Interviewer: A phenylalanine on a short helix, with an aspartate beside it, marks this site on an S24 family peptidase from Intrasporangiaceae.

The target sequence, possibly one domain of the protein, is: MIVPALVRVRGRSMLPTYREGDVLLVLRGLAPRPGRAHVVDLPPDAHGRPRPLAVKRVTGPDPDDPTRWWLDTDNPGEGVTSFDVGSVPRSAVRAVVLGLVRRPLG

The starting binder is a nanobody: QVQLVESGGGLVQAGGSLRLSCAASGIIFSSYSMAWYRQDPGKQRALVARIGSLGYIYYDDSVKGRFTISRDNAKNTVHLQMNSLKPEDTAVYYCNAFDLDTEEHYWGQGTQVTVSS

Predicted starting complex, target first:
Amino acid sequence: MIVPALVRVRGRSMLPTYREGDVLLVLRGLAPRPGRAHVVDLPPDAHGRPRPLAVKRVTGPDPDDPTRWWLDTDNPGEGVTSFDVGSVPRSAVRAVVLGLVRRPLG
Amino acid sequence: QVQLVESGGGLVQAGGSLRLSCAASGIIFSSYSMAWYRQDPGKQRALVARIGSLGYIYYDDSVKGRFTISRDNAKNTVHLQMNSLKPEDTAVYYCNAFDLDTEEHYWGQGTQVTVSS
């Protein structure tokens, strides 16, 4: 079942594409779409605590395990990505970002 | 408390080489992604190279093939080997540690690199 939703961007990891406070339209229930931003569930931190859902770019399947997906950000050096935690299972890729709905003024 | 101390900067002629070093204390390397950034006058710091705790490496396109980042987890050091230096590489270079749990950046005080023509 494909379910639309709105999500709000937090942080600087998707600059310049998306800014803090941007409201994005997303679709849940779709397979990962390489090249697009997605809402994702990152692995727990080093203390086993769950991380907040995040907006990342799915670049493609992991070449070493094609059942898993590689995550990146648009702003190098910001945010936790597969560069830091490895690829994620498909179940961690929660929604595809369709686009920007609204950008708050200043 | 995280402390980062850079060394190895200086003046070098174009085509020359420098090796930057960063000594880190107060961190457990497995929880950190390490990087070198540069800052030009009046600009924001820009990522030059990054090396993750899993060993993945990123280079800005302008330095690929010329610069090499490495980390020694036993000594808590990070290095940037800078070869084939150009005047455009002139900047203050900063060591950076990125805490993978808190997503906070920690910075050294910087080391000046000056490349003369």
């Amino acid at each position: 079942m494909i379910v639309p939703a709105l999500v709000r961007v937090r942080g600087r990891s998707m600059l310049p594409t998306y800014r803090e406070g941007d409201v994005l339209l997303v679709l849940r229930g779709l397979a990962p779409r390489p090249g697009r931003a997605h809402v994702v569930d990152l692995p727990p931190d080093a203390h086993g605590r769950p991380r907040p859902l995040a907006v990342k770019r799915v670049t493609g399947p992991d070449p070493d395990d094609p059942t898993r997906w590689w995550l990146d950000t648009d702003n190098p050096g910001e945010g936790v990505t597969s560069f830091d935690v490895g690829s994620v299972p498909r179940s961690a890729v929660r929604a595809v970002v369709l686009g920007l709905v609204r950008r708050p003024l200043g | 408390q995280v402390q980062l101390v850079e060394s190895g900067g200086g003046l070098v002629q174009a085509g020359g080489s420098l090796r930057l070093s960063c000594a880190a204390s107060g961190i457990i390397f497995s929880s950190y992604s390490m990087a070198w950034y540069r800052q030009d006058p009046g600009k924001q710091r820009a990522l030059v190279a990054r090396i993750g705790s899993l060993g993945y490496i990123y280079y800005d396109d302008s330095v690929k093939g010329r610069f090499t980042i490495s980390r020694d987890n036993a000594k808590n050091t990070v290095h940037l080997q800078m070869n084939s230096l150009k005047p455009e590489d002139t900047a203050v270079y900063y060591c950076n540690a990125f805490d993978l749990d808190t997503e906070e950046h920690y910075w050294g005080q910087g080391t000046q690199v000056t490349v003369s023509s």

How do they meet?

Designer: All the structures and binding outcomes here come from computation, and none is measured. Numbering is sequential along each chain, with no antibody scheme. The phenylalanine and aspartate are the target's F83 and D84. The binder's CDR2 loop covers their helix and nearby target W70, while CDR3 meets the target loops spanning D45 to R51 and G77 to V80. Binder framework residue L47 rests on target P76.

Interviewer: What does L54->R do in CDR2?

Designer: Predicted binding stays about the same. Leucine lies against target D84 and V85, whereas arginine keeps only D84 and forms no salt bridge with it. Binder R50 gains hydrogen bonds to the target backbone, with no net benefit. The starting design remains the parent sequence, the best so far, on which each mutant is built.

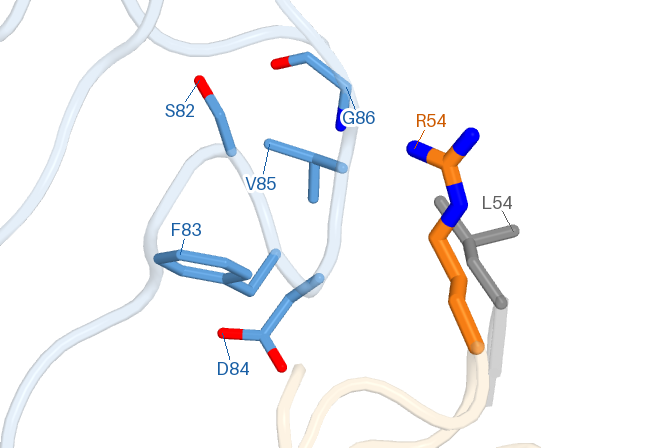
L54->R near target D84 and V85, with the old side chain gray, the new one orange and target residues blue. Here and below, any dashes link polar atoms that lie close in one sampled model; the text counts only contacts that most of the models share.

Interviewer: And S33->E, in CDR1?

Designer: The modelled interaction gets weaker. Serine only grazes target F83 and D84. Glutamate reaches F83 but brings a negative charge close to D84, which loses its salt bridge to binder R50. Repulsion probably outweighs the added packing.

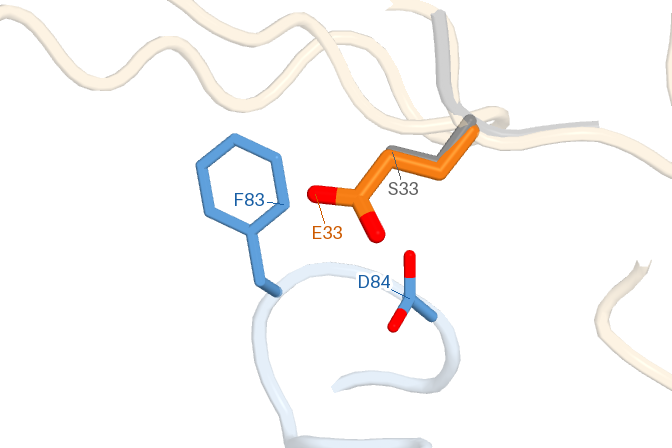
S33->E beside target F83 and D84.

Interviewer: What about E103->F in CDR3?

Designer: It is predicted to impair binding. Glutamate rests against target V80, and the ring scarcely reaches it, so a more hydrophobic side chain brings no better packing. New hydrogen bonds from binder S33 and R50 apparently fail to compensate.

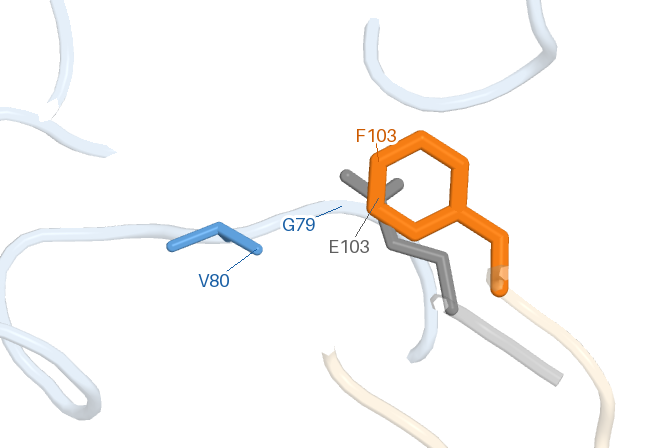
E103->F with target G79 and V80.

Interviewer: How does D101->M fare in the same loop?

Designer: This mutant has a weaker modelled interaction. Aspartate sits close to the like charge of target D45, but it also contacts target A46 and hydrogen-bonds to its backbone. Methionine lies against target D45 and R49, removing the repulsion along with the hold on A46.

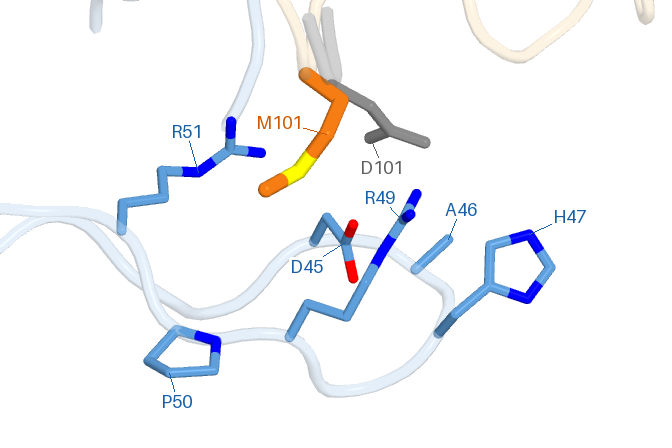
D101->M among target D45, A46, R49 and R51.

Interviewer: And D101->Y?

Designer: Predicted binding is essentially unchanged, so the parent sequence stands. Tyrosine also gives up target A46 and lies against D45 and R49. Methionine has those same partners, so the contacts don't explain why the two fare differently.

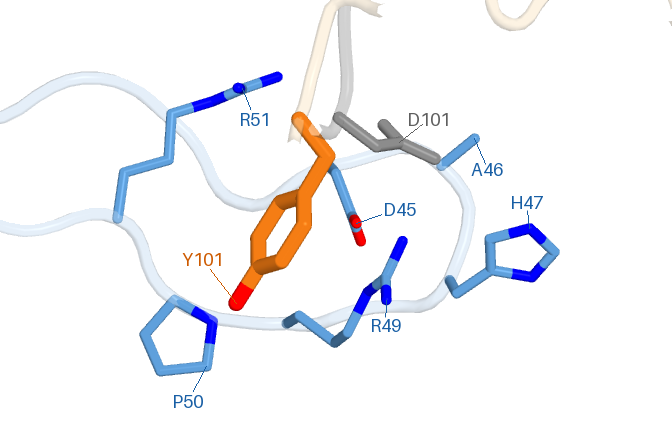
D101->Y among target D45, A46, R49 and R51.

Interviewer: What happens next door, with L100->V?

Designer: The modelled interaction gets stronger, and this mutant becomes the parent sequence. Valine keeps the backbone hydrogen bond to target R51 and the packing against D84, and both it and binder F98 now touch target V80. The shorter, branched side chain may let CDR3 settle more snugly there.

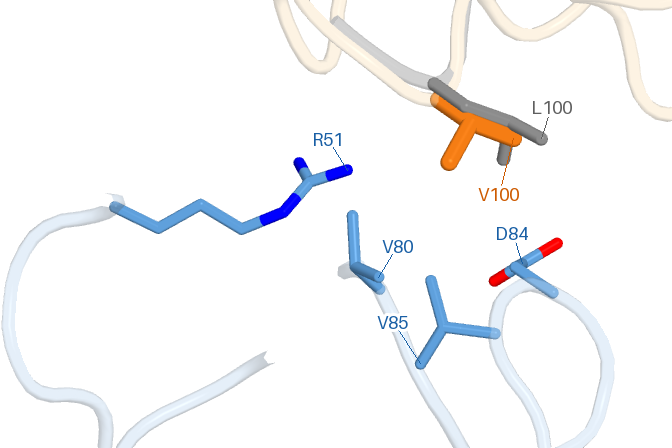
L100->V with target R51, V80, D84 and V85.

Interviewer: On that background, what does E103->I do?

Designer: Binding is predicted to suffer. Isoleucine only brushes target R51 and V80. Binder V100 also loses V80, and binder H105 loses its hydrogen bond to target E78. Two hydrophobic replacements have now loosened the V80 contact, suggesting that glutamate helps position this loop.

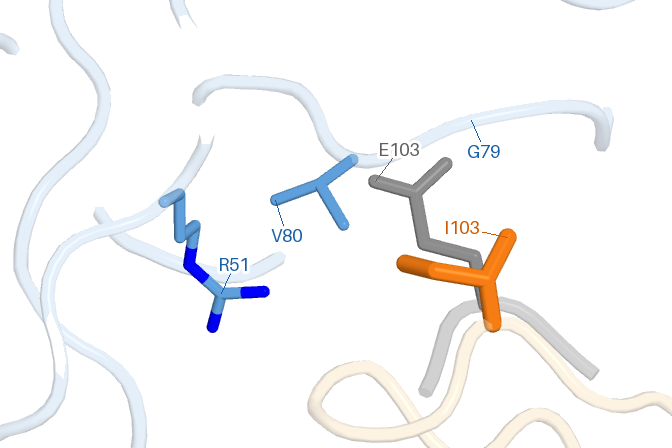
E103->I near target R51, G79 and V80.

Interviewer: Back in CDR2, what about R50->W?

Designer: The modelled interaction gets much weaker. Arginine touches target G77 and F83 and forms a salt bridge with D84. Tryptophan keeps G77 and hydrogen-bonds to D84, but loses the charge pairing and F83. The bond from binder H105 to target E78 goes too. The bulky double ring may fit this space poorly.

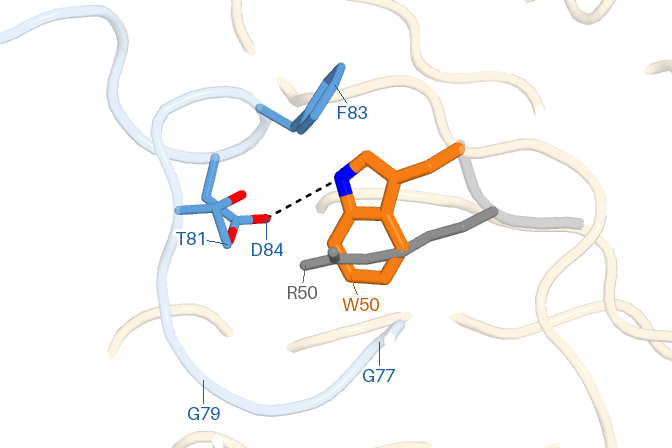
R50->W with target G77, G79, F83 and D84.

Interviewer: And Y58->R?

Designer: That substitution is predicted to improve binding and is carried forward. In the parent sequence, tyrosine leans on target F83. Arginine keeps that contact, touches target P76 and adds a salt bridge to D72, the likely source of the gain. Binder S33 and R50 also gain hydrogen bonds, although R50 slips off target F83 and binder L54 off D84.

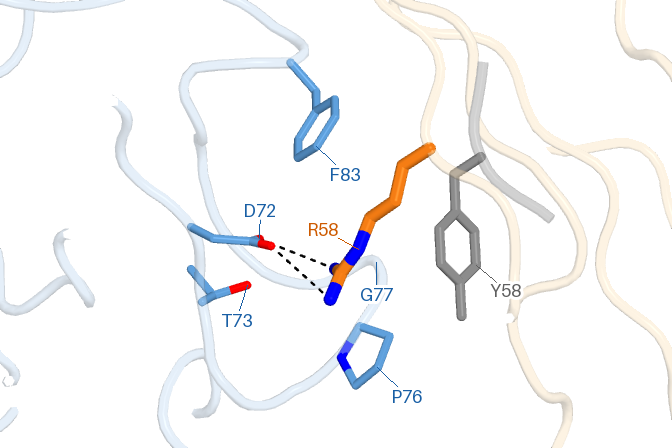
Y58->R beside target D72, P76 and F83.

Interviewer: What comes of Y56->F, also in CDR2?

Designer: There is little change in predicted binding, and tyrosine stays. Both rings sit against target W70 and F83, which suggests that the hydroxyl contributes little.

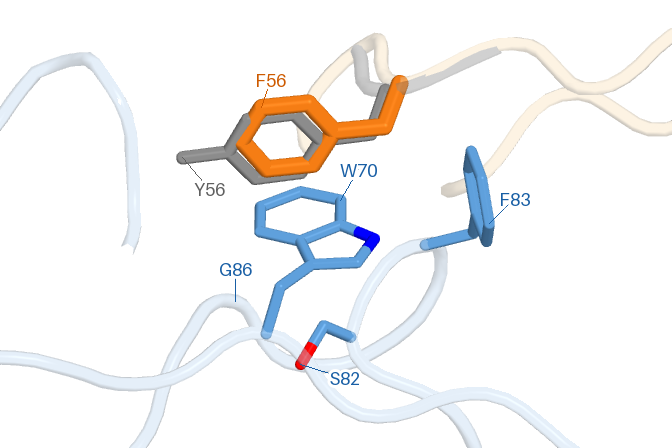
Y56->F beside target W70 and F83.

Interviewer: How about the pair G52->I/R58->F?

Designer: Together they are predicted to impair binding severely. In the parent sequence, binder G52 skims target F83 and binder R58 pairs with target D72. The mutant cannot be placed reliably, so its contacts are unknown. Isoleucine might crowd the helix, and phenylalanine cannot form the salt bridge, but neither can be blamed alone.

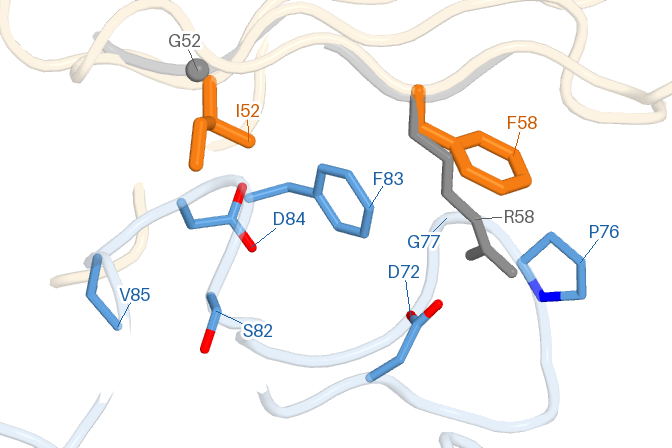
G52->I/R58->F laid onto the parent sequence's pose, near target D72, P76 and F83.

Interviewer: And Y56->R/E103->S?

Designer: The modelled interaction gets far weaker, with no trustworthy arrangement of the complex. The pair removes both the ring that covers target W70 and F83 and the glutamate that meets target V80. Either loss could matter, and their shares cannot be separated.

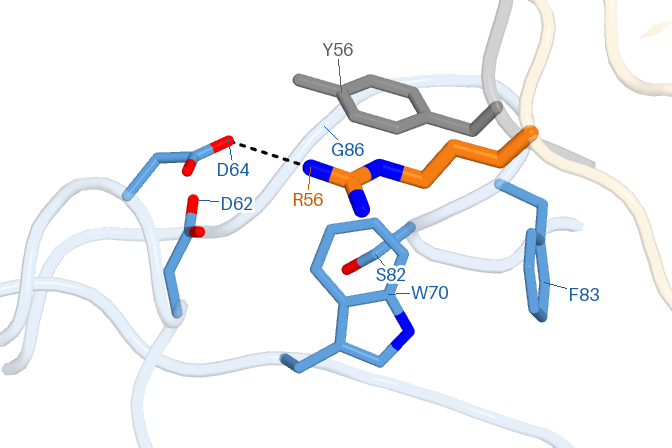
Y56->R near target W70, S82, F83 and G86.

Interviewer: What does R50->Y/R58->K give?

Designer: A stronger modelled interaction, so both enter the parent sequence. At binder position 50, tyrosine gives up arginine's salt bridge to target D84 and its bonds to the G77 and G79 backbone. It instead hydrogen-bonds to D84 and fits against G77, F83 and D84. Lysine retains the target D72 salt bridge and F83 contact, though not P76, and binder F98 gains contact with D84. Neither substitution can take sole credit, but position 50 evidently can do without a charge in this setting.

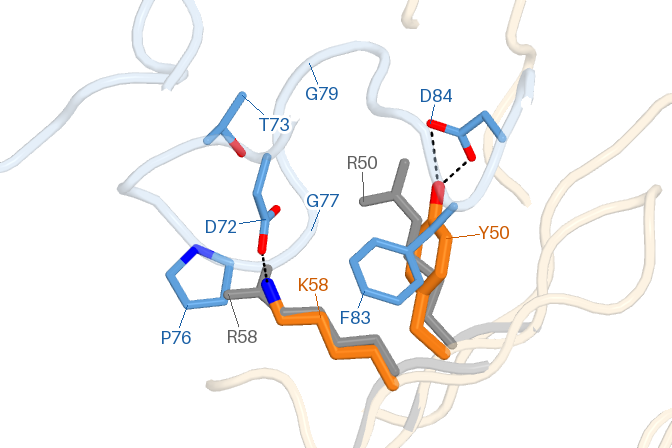
R50->Y/R58->K with target D72, G77, F83 and D84.

Interviewer: What is the effect of F98->V in CDR3?

Designer: It is predicted to impair binding. Phenylalanine spans target G79, V80 and D84, while valine makes no lasting contact and is probably too short. Binder H105 again loses its hydrogen bond to target E78.

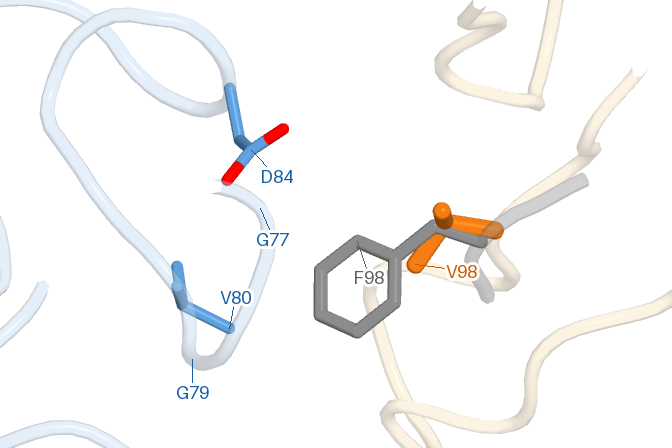
F98->V near target G79, V80 and D84.

Interviewer: And S33->Y/Y56->L?

Designer: Predicted binding falls sharply, and no dependable pose emerges. In the parent sequence, serine hydrogen-bonds to target D84, and tyrosine covers target W70, F83 and G86. Crowding at binder position 33 and loss of the flat ring at 56 are both plausible causes, but neither is isolated.

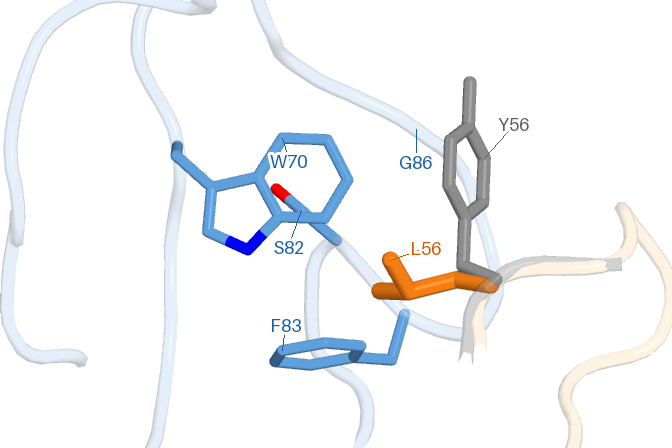
Y56->L laid onto the parent sequence's pose, near target W70, F83 and G86.

Interviewer: What about I57->L in CDR2?

Designer: The modelled interaction holds about level, and isoleucine is kept. Either side chain makes only glancing contact with target F83, so there seems little to gain or lose.

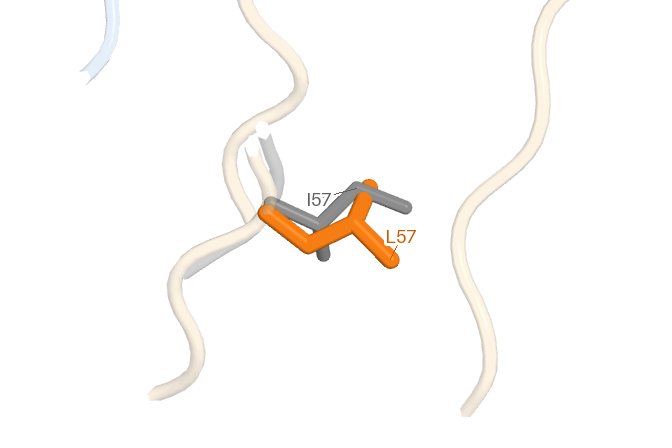
I57->L, with no target residue close enough to be drawn.

Interviewer: How does D101->S turn out?

Designer: It weakens the modelled interaction. In the current parent sequence, aspartate also forms a salt bridge with target R51. Serine keeps the hydrogen bond to the target A46 backbone but loses that bridge and the packing against D45 and A46. The hydrogen bond alone appears insufficient, though tyrosine's earlier result suggests that other contacts can sometimes stand in for aspartate's.

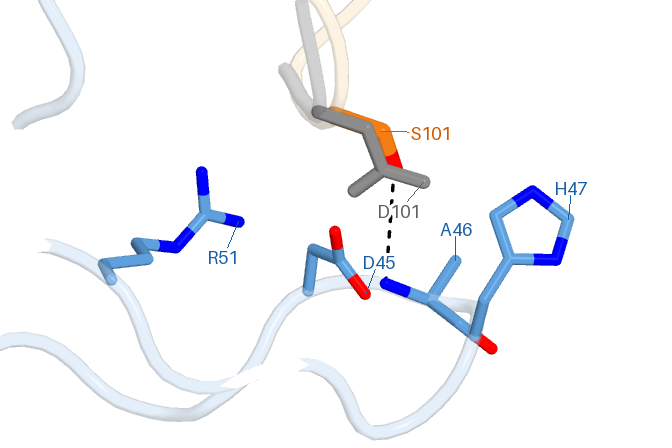
D101->S among target D45, A46, H47 and R51.

Interviewer: And Y56->W?

Designer: Binding is predicted to be much the same, so tyrosine remains. Tryptophan covers the same target residues, W70, F83 and G86, while binder L54 loses touch with target V85. The larger ring is accommodated without finding a new partner.

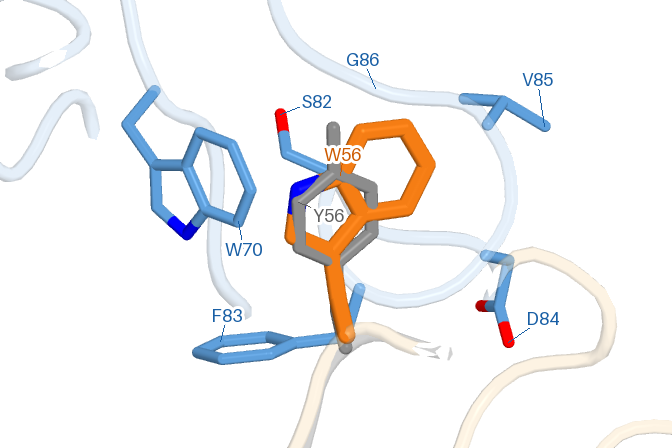
Y56->W with target W70, F83, V85 and G86.

Interviewer: Which design comes out best overall?

Designer: The one carrying R50->Y/Y58->K/L100->V relative to the start. Its modelled interaction is far stronger than the starting nanobody's, and its interface is predicted with confidence.

Its sequence is: QVQLVESGGGLVQAGGSLRLSCAASGIIFSSYSMAWYRQDPGKQRALVAYIGSLGYIKYDDSVKGRFTISRDNAKNTVHLQMNSLKPEDTAVYYCNAFDVDTEEHYWGQGTQVTVSS

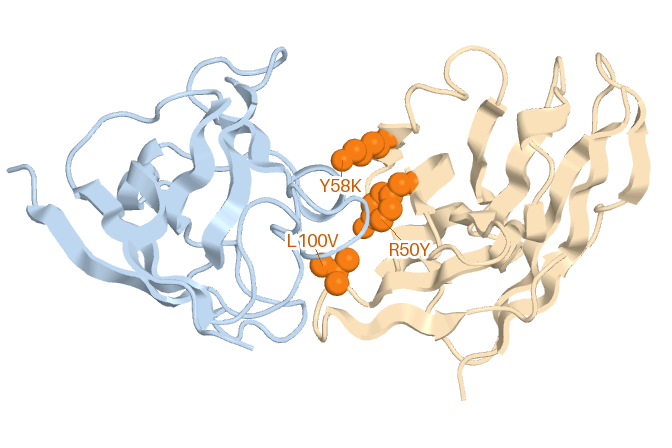
The whole final complex, with the target pale blue, the binder pale orange and the side chains that differ from the start as orange spheres.

Interviewer: So what does this target want from a binder?

Designer: The predictions favor surrounding target F83 and D84 with close packing and hydrogen bonds. In the binder, that means tyrosine at 50 together with lysine at 58, where either lysine or arginine can pair with target D72. Serine at 33 offers D84 another hydrogen bond. Position 56 suits an aromatic ring against target W70 and F83, with tyrosine, phenylalanine and tryptophan about equal.

In the binder's CDR3, they favor phenylalanine at 98, compact valine at 100 and glutamate at 103, all around target V80, with binder H105 keeping its bond to target E78. Aspartate at 101 engages target A46 and R51, although tyrosine does about as well on the starting background. Binder positions 54 and 57 each tolerate the one substitution tried.

The predictions argue against a negative charge at 33, tryptophan at 50, valine at 98, methionine or serine at 101, and hydrophobic replacements at 103. Bulk at 33 or 52, a nonaromatic residue at 56, phenylalanine at 58 and serine at 103 also call for caution, though that evidence comes only from paired substitutions.